Refining a helical minibinder against Spindly

The starting design is a 63-residue minibinder that lays two helices against a helical surface of the target, the amniote protein Spindly.

Target sequence: MLEQKNGEIKHLSGEIRNLEKFKTTLNEEVNELQYRQEQLELLNSNLMRQVERLKEEKEEREKEAVSYCNALEKARVANQDLQVQLDQALQQALDPNSKGNSLFAEVEDRRAAMERQFISMKVKYQSLKKQNAFNREQMQRMKLQIATLLQMKGSQTESEQQERLFAMLEQKNGEIKHLSGEIRNLEKFKQRK

Starting binder: SELMRELLRKFFKFQEALMNLIEALKRLAQNGTDDAERAVDAAFDDVEEALANVIRQMEKVRS

Predicted complex (target, then binder):
């Protein structure tokens, strides 16, 4: 009777040690997963900031495109009016040289205005090309970062894994508590002898 | 008068080139393809050539 109780105590104590070893291994895995999750959250936050910057740049470029369209329409209307005037002058001017100084001055004024418009369009176009090249580079960087996030798809799986490991830890803690109570009861029984 | 007629013809070509550039820029703003960008680049070259022709003809009329 006493030898049987001593064997049971030894067996239960060994089970407790094994469960504590298993619990330690699970805690190490949980810590590793928590570290990886923190790294993924930092990467995600950085990507969200980059997406917001690109969204703001896209909105700015859309405003510029609308402004360009408005300027183009005004220029189109002005050019149509000039075309009508010059068509009339071409039809009527069999010899505009006697009054060519006034017609020449009008052509020179309009040429200068159109040249200023052209130069303005050239500067804005070159600026837009620069911004577009920068945006393409940033989109390439986003593609690489998205690819990194896709490789970390296990982040969701790892989060589920972490929850399962916590549940296993709770279960093992309960088993240890139960076995420790059984050992106390057996020791109490052993002392009655 | 013949010099002035040539000036008007070259000015009309400059106007047409500028209108074509404006249309190419509109297409690029709506659809940023490589083809649209090449069309804008070609349109800028056309305007520069037409403008140079107008300026040269104006110098002929002055002299």
């Amino acid at each position: 009777m006493l030898e049987q109780k001593n064997g049971e105590i030894k067996h239960l104590s060994g089970e407790i040690r094994n469960l504590e070893k298993f619990k330690t291994t699970l805690n190490e895995e949980v810590n590793e997963l928590q570290y990886r999750q923190e790294q993924l959250e930092l990467l995600n936050s950085n990507l969200m900031r980059q997406v917001e910057r690109l969204k703001e740049e896209k909105e700015e470029r859309e405003k510029e495109a609308v402004s360009y369209c408005n300027a183009l329409e005004k220029a189109r209307v002005a050019n149509q009016d000039l075309q009508v005037q010059l068509d009339q002058a071409l039809q009527q001017a069999l010899d505009p040289n006697s009054k060519g100084n006034s017609l020449f001055a009008e052509v020179e004024d309009r040429r200068a205005a159109m040249e200023r418009q052209f130069i303005s369009m050239k500067v804005k176009y070159q600026s837009l090309k620069k911004q577009n090249a920068f945006n393409r580079e940033q989109m390439q960087r986003m593609k690489l970062q998205i690819a990194t996030l896709l490789q970390m798809k296990g982040s969701q799986t790892e989060s589920e894994q972490q929850e399962r490991l916590f549940a296993m830890l709770e279960q093992k803690n309960g088993e240890i508590k139960h076995l420790s109570g059984e050992i106390r009861n057996l020791e109490k029984f052993k002392q009655r002898k | 008068s013949e010099l002035m007629r040539e000036l008007l013809r070259k000015f009309f070509k400059f106007q047409e080139a500028l209108m074509n550039l404006i249309e190419a820029l509109k297409r690029l703003a709506q659809n940023g393809t490589d083809d649209a960008e090449r069309a804008v680049d070609a349109a800028f070259d056309d305007v520069e050539e037409a403008l140079a022709n107008v300026i040269r003809q104006m110098e002929k009329v002055r002299s």

The binder's first helix presents a largely hydrophobic stripe, including M4, L7, F11, L18, I22 and L25, to target residues such as F104, V107, M114 and M121. Its second helix runs alongside, touching the target from Y125 to F104. All structures here are computed, so read every effect on binding as a prediction rather than a measurement. Each round makes changes to the best binder so far, called the parent sequence, and is judged against it.

Here's the takeaway for V54→Y in round 1: predicted binding holds steady. On the second helix, valine only grazes target R111, whereas tyrosine rests against V107, E108 and R111 and hydrogen bonds to E108. However, binder L7 loses target V107, and binder R62 loses its salt bridge to E108. Gains and losses may cancel, and the change is not kept.

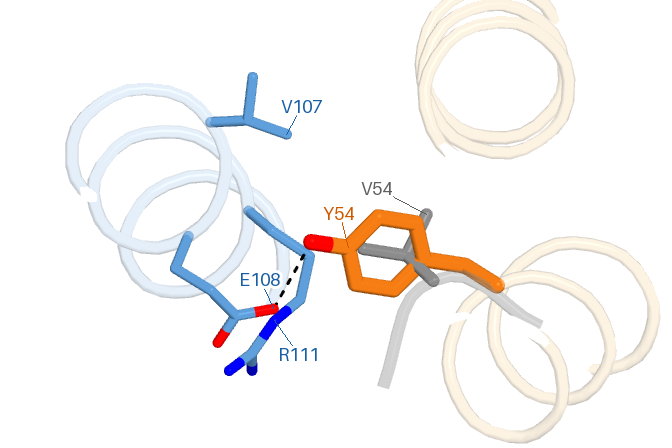
V54→Y beside target V107, E108 and R111, with the old side chain gray, the new one orange and the target's residues blue. In every panel, a dashed line is a polar contact in that particular model; the text follows the consensus of the predictions, so the two can differ.

In round 2, the sequence containing R5→Y/F14→L is predicted to bind about as tightly as the parent sequence. Both positions lie on the first helix. Tyrosine gives up arginine's contact with target L94, while the smaller leucine keeps target M114 but lets go of R111. These lost contacts appear dispensable here. Neither change is carried forward.

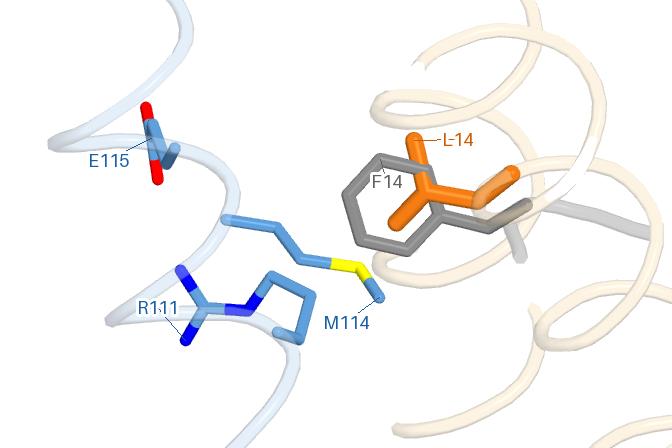
F14→L with target R111, M114 and E115.

Introducing F11→L/F44→K in round 3 raises the binder's predicted affinity. Leucine at 11 retains target V107, R111 and M114 while giving up L82, L86 and R110. On the second helix, lysine at 44 loses target M121 but still lies against F118, K122 and Y125, presumably through its hydrocarbon stem. Binder E37 and D41 gain contacts with target Y125. Removing bulky rings may let the helices settle better, though this round cannot separate the two changes. Both enter the parent sequence.

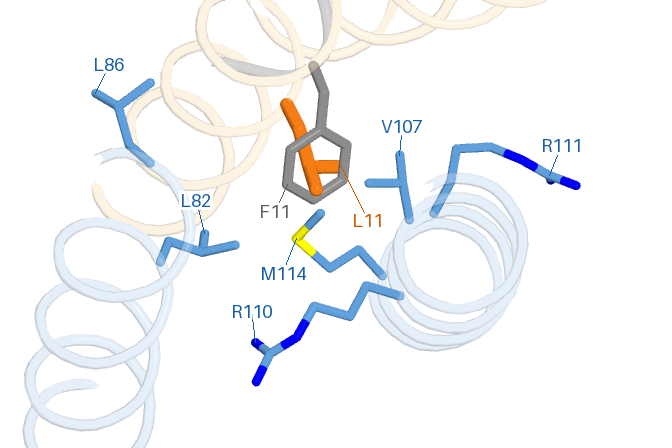
F11→L among target L82, L86, V107, R110, R111 and M114.

With L28→Y/V54→Y in round 4, affinity is expected to stay put. Near the end of the first helix, Y28 keeps leucine's contacts with target Y125 and L128, adds K129 and hydrogen bonds to N132. Binder Y54 again bonds to target E108, while binder E37 loses its backbone hydrogen bond to Y125. New hydrogen bonds must replace bonds to water, which may limit their value. The parent sequence stays.

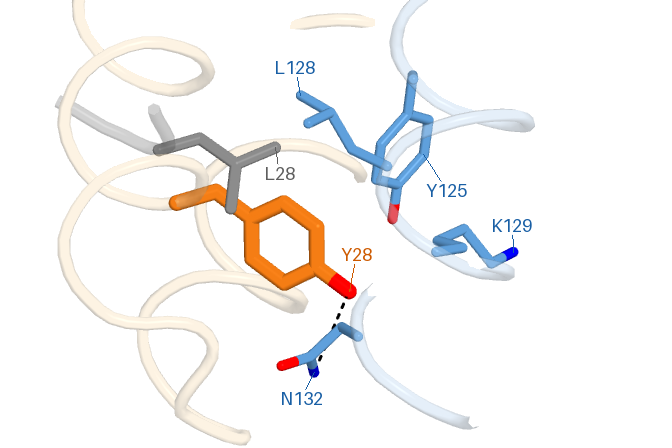
L28→Y with target Y125, L128, K129 and N132.

If the binder undergoes L11→W, as in round 5, its complex is predicted to form far less readily. Leucine sits among target V107, R111 and M114, but the tryptophan variant cannot be placed reliably, so there are no new contacts to read. Its large double ring is plausibly too bulky for this spot. Leucine remains.

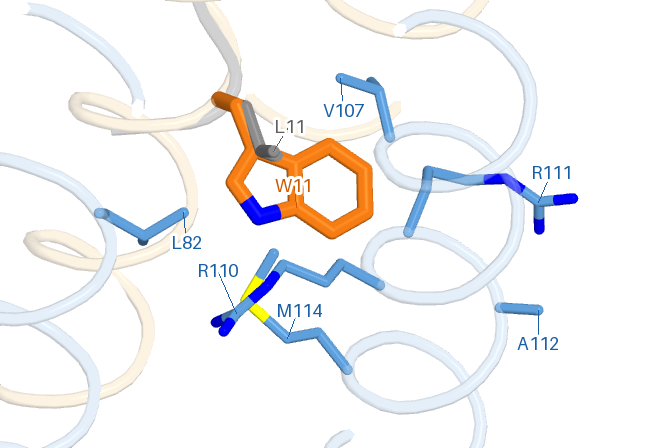
L11→W overlaid on the parent sequence's pose, with target L82, V107, R110, R111, A112 and M114.

With L11→F/V54→Y applied in round 6, modelled binding is greatly reduced. Phenylalanine adds target R110 to leucine's contacts and tyrosine bonds to target E108, yet binder L7, E37 and M58 lose contacts with V107, Y125 and E108, respectively. Since V54→Y alone makes little difference in round 1, the ring at 11 is the likelier culprit, although the two rings may crowd the same patch together. Both changes are dropped.

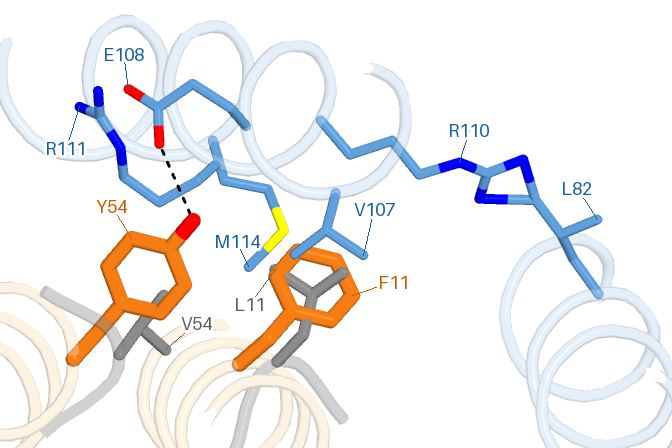
L11→F/V54→Y with target L82, V107, E108, R110, R111 and M114.

The takeaway for K10→R/L28→Y in round 7 is that computed binding stays about level. Position 10, on the first helix, makes no lasting target contact with either side chain. Binder Y28 again reaches target K129 and N132 and also makes a backbone hydrogen bond to target R61, while binder E37 loses its bond to Y125. The contacts do not explain why the extra reach brings no gain. Neither change is kept.

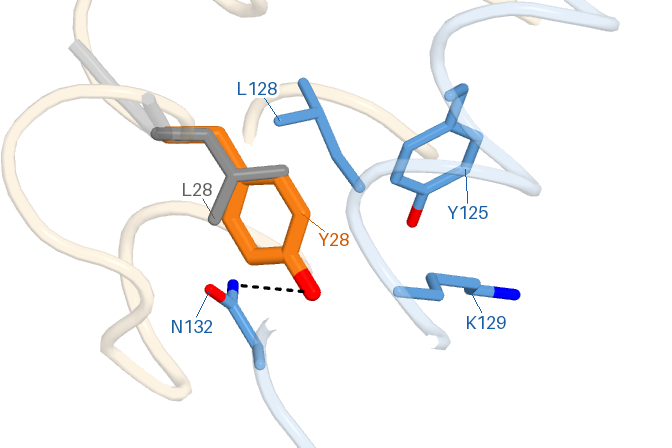
L28→Y beside target Y125, L128, K129 and N132.

In round 8, the sequence containing L28→Y/G32→A is predicted to bind more tightly. Binder Y28 touches target Y125 and hydrogen bonds to N132, leaving L128. In the loop, glycine only brushes target N132 and R136, whereas alanine makes a backbone hydrogen bond to R136. Binder E37 trades its bond to target Y125 for a salt bridge with K129. The earlier Y28 variants reach R136 with glycine and gain nothing, so alanine may help by stiffening the loop, but it is not tested alone. Both changes join the parent sequence.

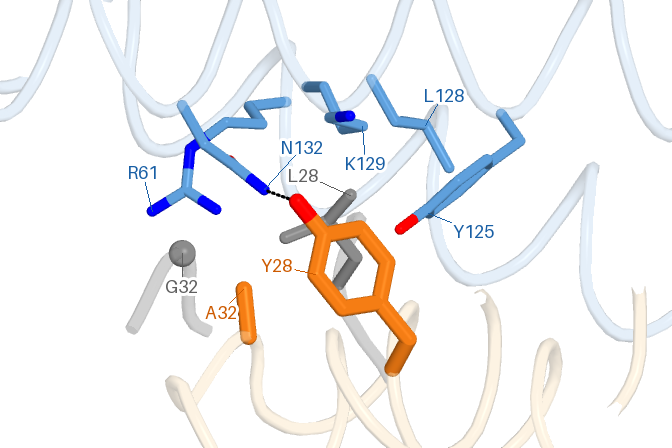
L28→Y/G32→A with target R61, Y125, L128, K129 and N132.

Introducing Q30→V in round 9 keeps predicted affinity about where it is. At this end of the first helix, glutamine and valine alike only skim target C69, though neighbouring binder A29 gains contact with A65. The position seems too peripheral for this swap to matter, and glutamine stays.

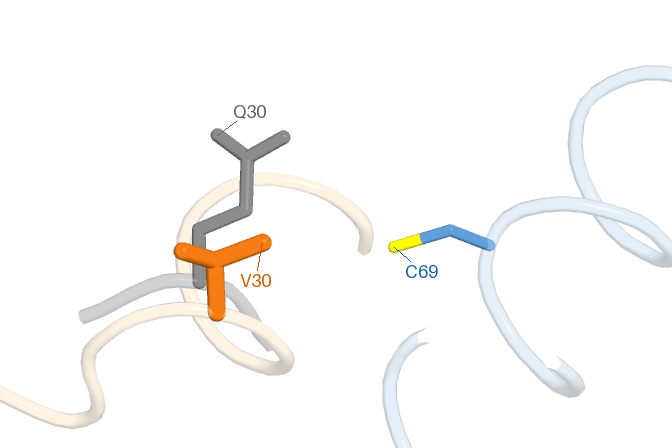
Q30→V next to target C69.

In the event of Q15→Y/Y28→W, tried in round 10, affinity is expected to decrease sharply. Midway along the first helix, Q15 hydrogen bonds to the backbone of target N79 and touches Q83 and M114, while binder Y28 bonds to target N132. The variant has no dependable bound arrangement. Tyrosine may be too large at 15, or tryptophan may fit poorly at 28. Both changes are discarded.

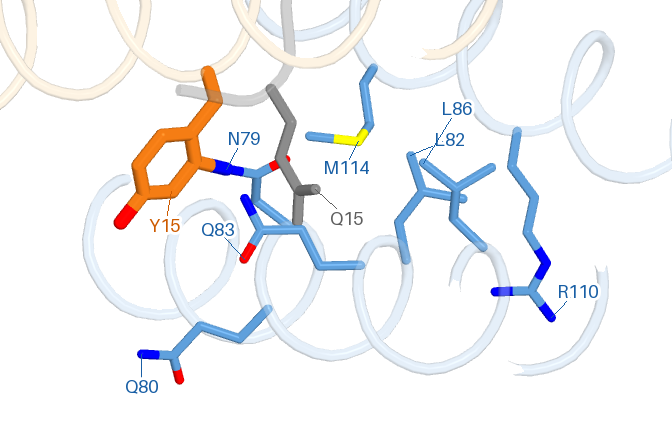
Q15→Y among target N79, Q80, L82, Q83, L86, R110 and M114.

If the binder takes on L11→F/E48→W in round 11, the complex is predicted to form much less readily. In the parent sequence, L11 nestles among target L86, V107, R110, R111 and M114, and E48, on the second helix, touches target F118 and forms a salt bridge with K122. The variant's placement is uncertain. Renewed crowding at 11, removal of the charge pair or both could be responsible, and neither change is kept.

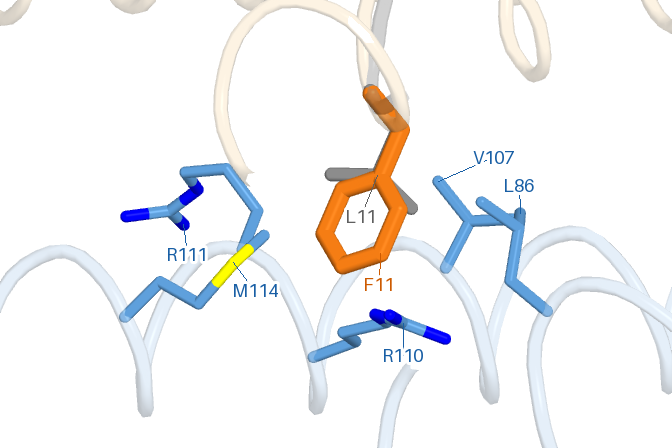
L11→F overlaid on the parent sequence's pose, with target L86, V107, R110, R111 and M114.

With F12→K/R62→Y applied in round 12, predicted binding is severely weakened. Before the changes, F12 on the first helix leans on target L86, while R62, near the binder's end, hardly reaches target F104 and E108. Afterwards, no trustworthy complex emerges. Putting a charge against a hydrophobic leucine is a reasonable suspect, but the change at 62 cannot be excluded. The parent sequence stands.

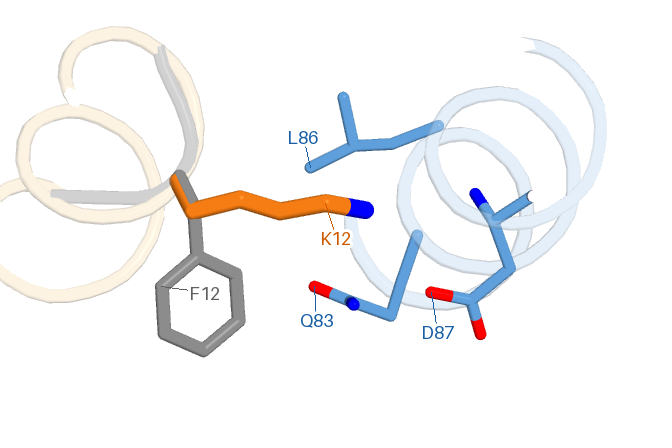
F12→K overlaid on the parent sequence's pose, with target Q83, L86 and D87.

Here's the takeaway for K44→R/R62→T in round 13: computed binding deteriorates steeply. Binder K44 lies along target F118 and K122, and binder R62 makes only glancing contact. The variant cannot be positioned with confidence, and the old contacts do not explain so large an effect, especially as arginine preserves lysine's charge. Both changes are set aside.

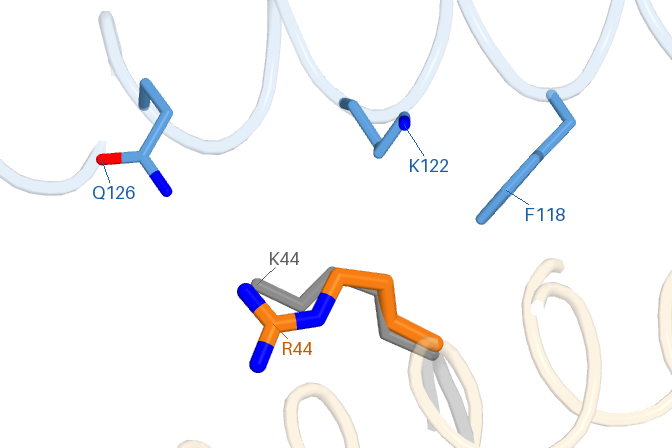
K44→R overlaid on the parent sequence's pose, with target F118, K122 and Q126.

In round 14, the sequence containing I22→M is predicted to bind more loosely. On the first helix, isoleucine meets target L72, A75, R76 and M121, and methionine exchanges R76 for A71. Binder K26 also loses target L72, and binder E48 loses its salt bridge to K122, despite new contacts elsewhere. Compact, branched isoleucine may seat the helix better than flexible methionine, and it is retained.

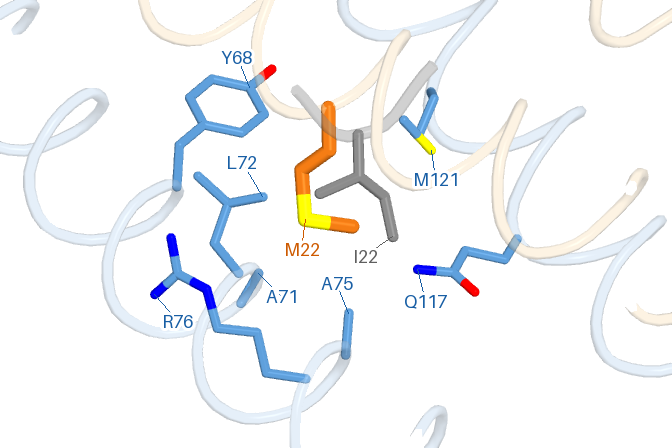
I22→M among target Y68, A71, L72, A75, R76, Q117 and M121.

Introducing Q15→L in round 15 raises modelled affinity. Leucine forfeits glutamine's hydrogen bond to the target N79 backbone but rests against N79, keeps Q83 and M114, and adds L82. Binder R5 also gains target L90. With L82 and M114 lining the site, a medium-sized nonpolar side chain appears worth more than the polar bond. The change enters the parent sequence.

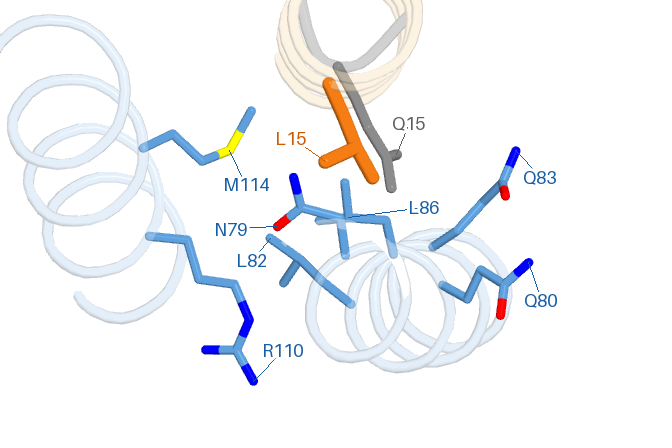
Q15→L among target N79, Q80, L82, Q83, L86, R110 and M114.

Given F14→L in round 16, affinity is expected to stay about the same. Both side chains touch target M114, suggesting, as in round 2, that this contact does not need an aromatic ring. Phenylalanine stays.

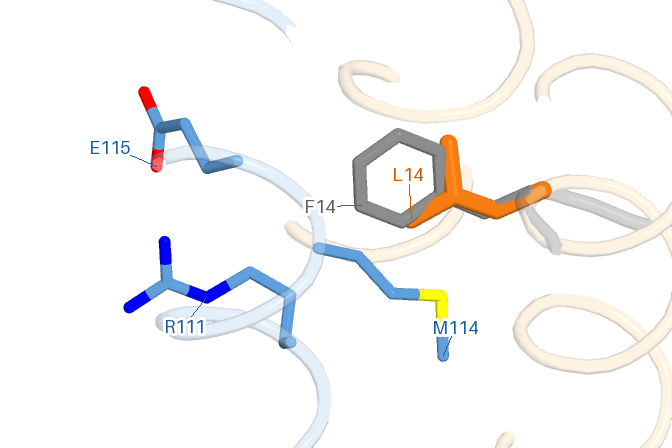
F14→L beside target R111, M114 and E115.

The best design overall is the one from round 15, carrying F11→L/Q15→L/L28→Y/G32→A/F44→K. It is predicted to bind far better than the starting design, and its interface is modelled with confidence.

Final binder: SELMRELLRKLFKFLEALMNLIEALKRYAQNATDDAERAVDAAKDDVEEALANVIRQMEKVRS

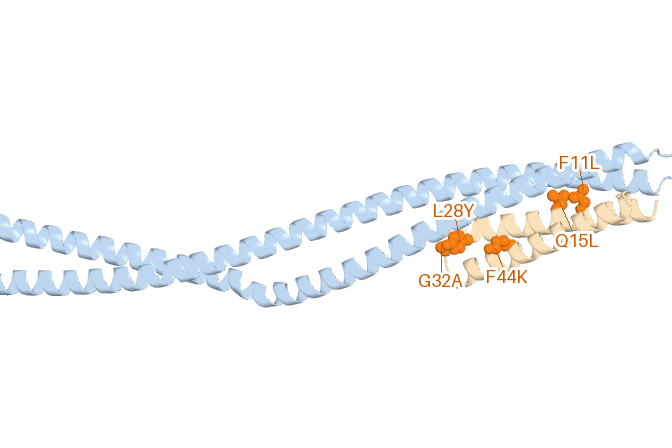
The whole final complex, with the target pale blue, the binder pale orange and the side chains that differ from the start as orange spheres.

Against this target, the predictions favor a first helix lined with medium-sized aliphatic side chains: leucine at 11 against target V107 and M114, leucine at 15 against L82 and M114, and isoleucine at 22 against L72 and M121. Binder M4, L7, L8, F12, L18, L21 and L25 extend that hydrophobic face. Near the loop, the predictions favor tyrosine at 28 paired with alanine at 32. On the second helix, the favored design has lysine at 44 along target F118, with glutamates at 37 and 48 facing target K129 and K122.

The predictions argue against aromatic rings at 11 and methionine at 22. Lysine at 12, tyrosine at 15, tryptophan at 28 or 48, arginine at 44 and replacements of binder R62 also call for caution, though each is tested only in a pair. Extra contacts alone, such as those from tyrosine at 54, bring no predicted gain, so fit along the central stripe appears to matter more than added bulk.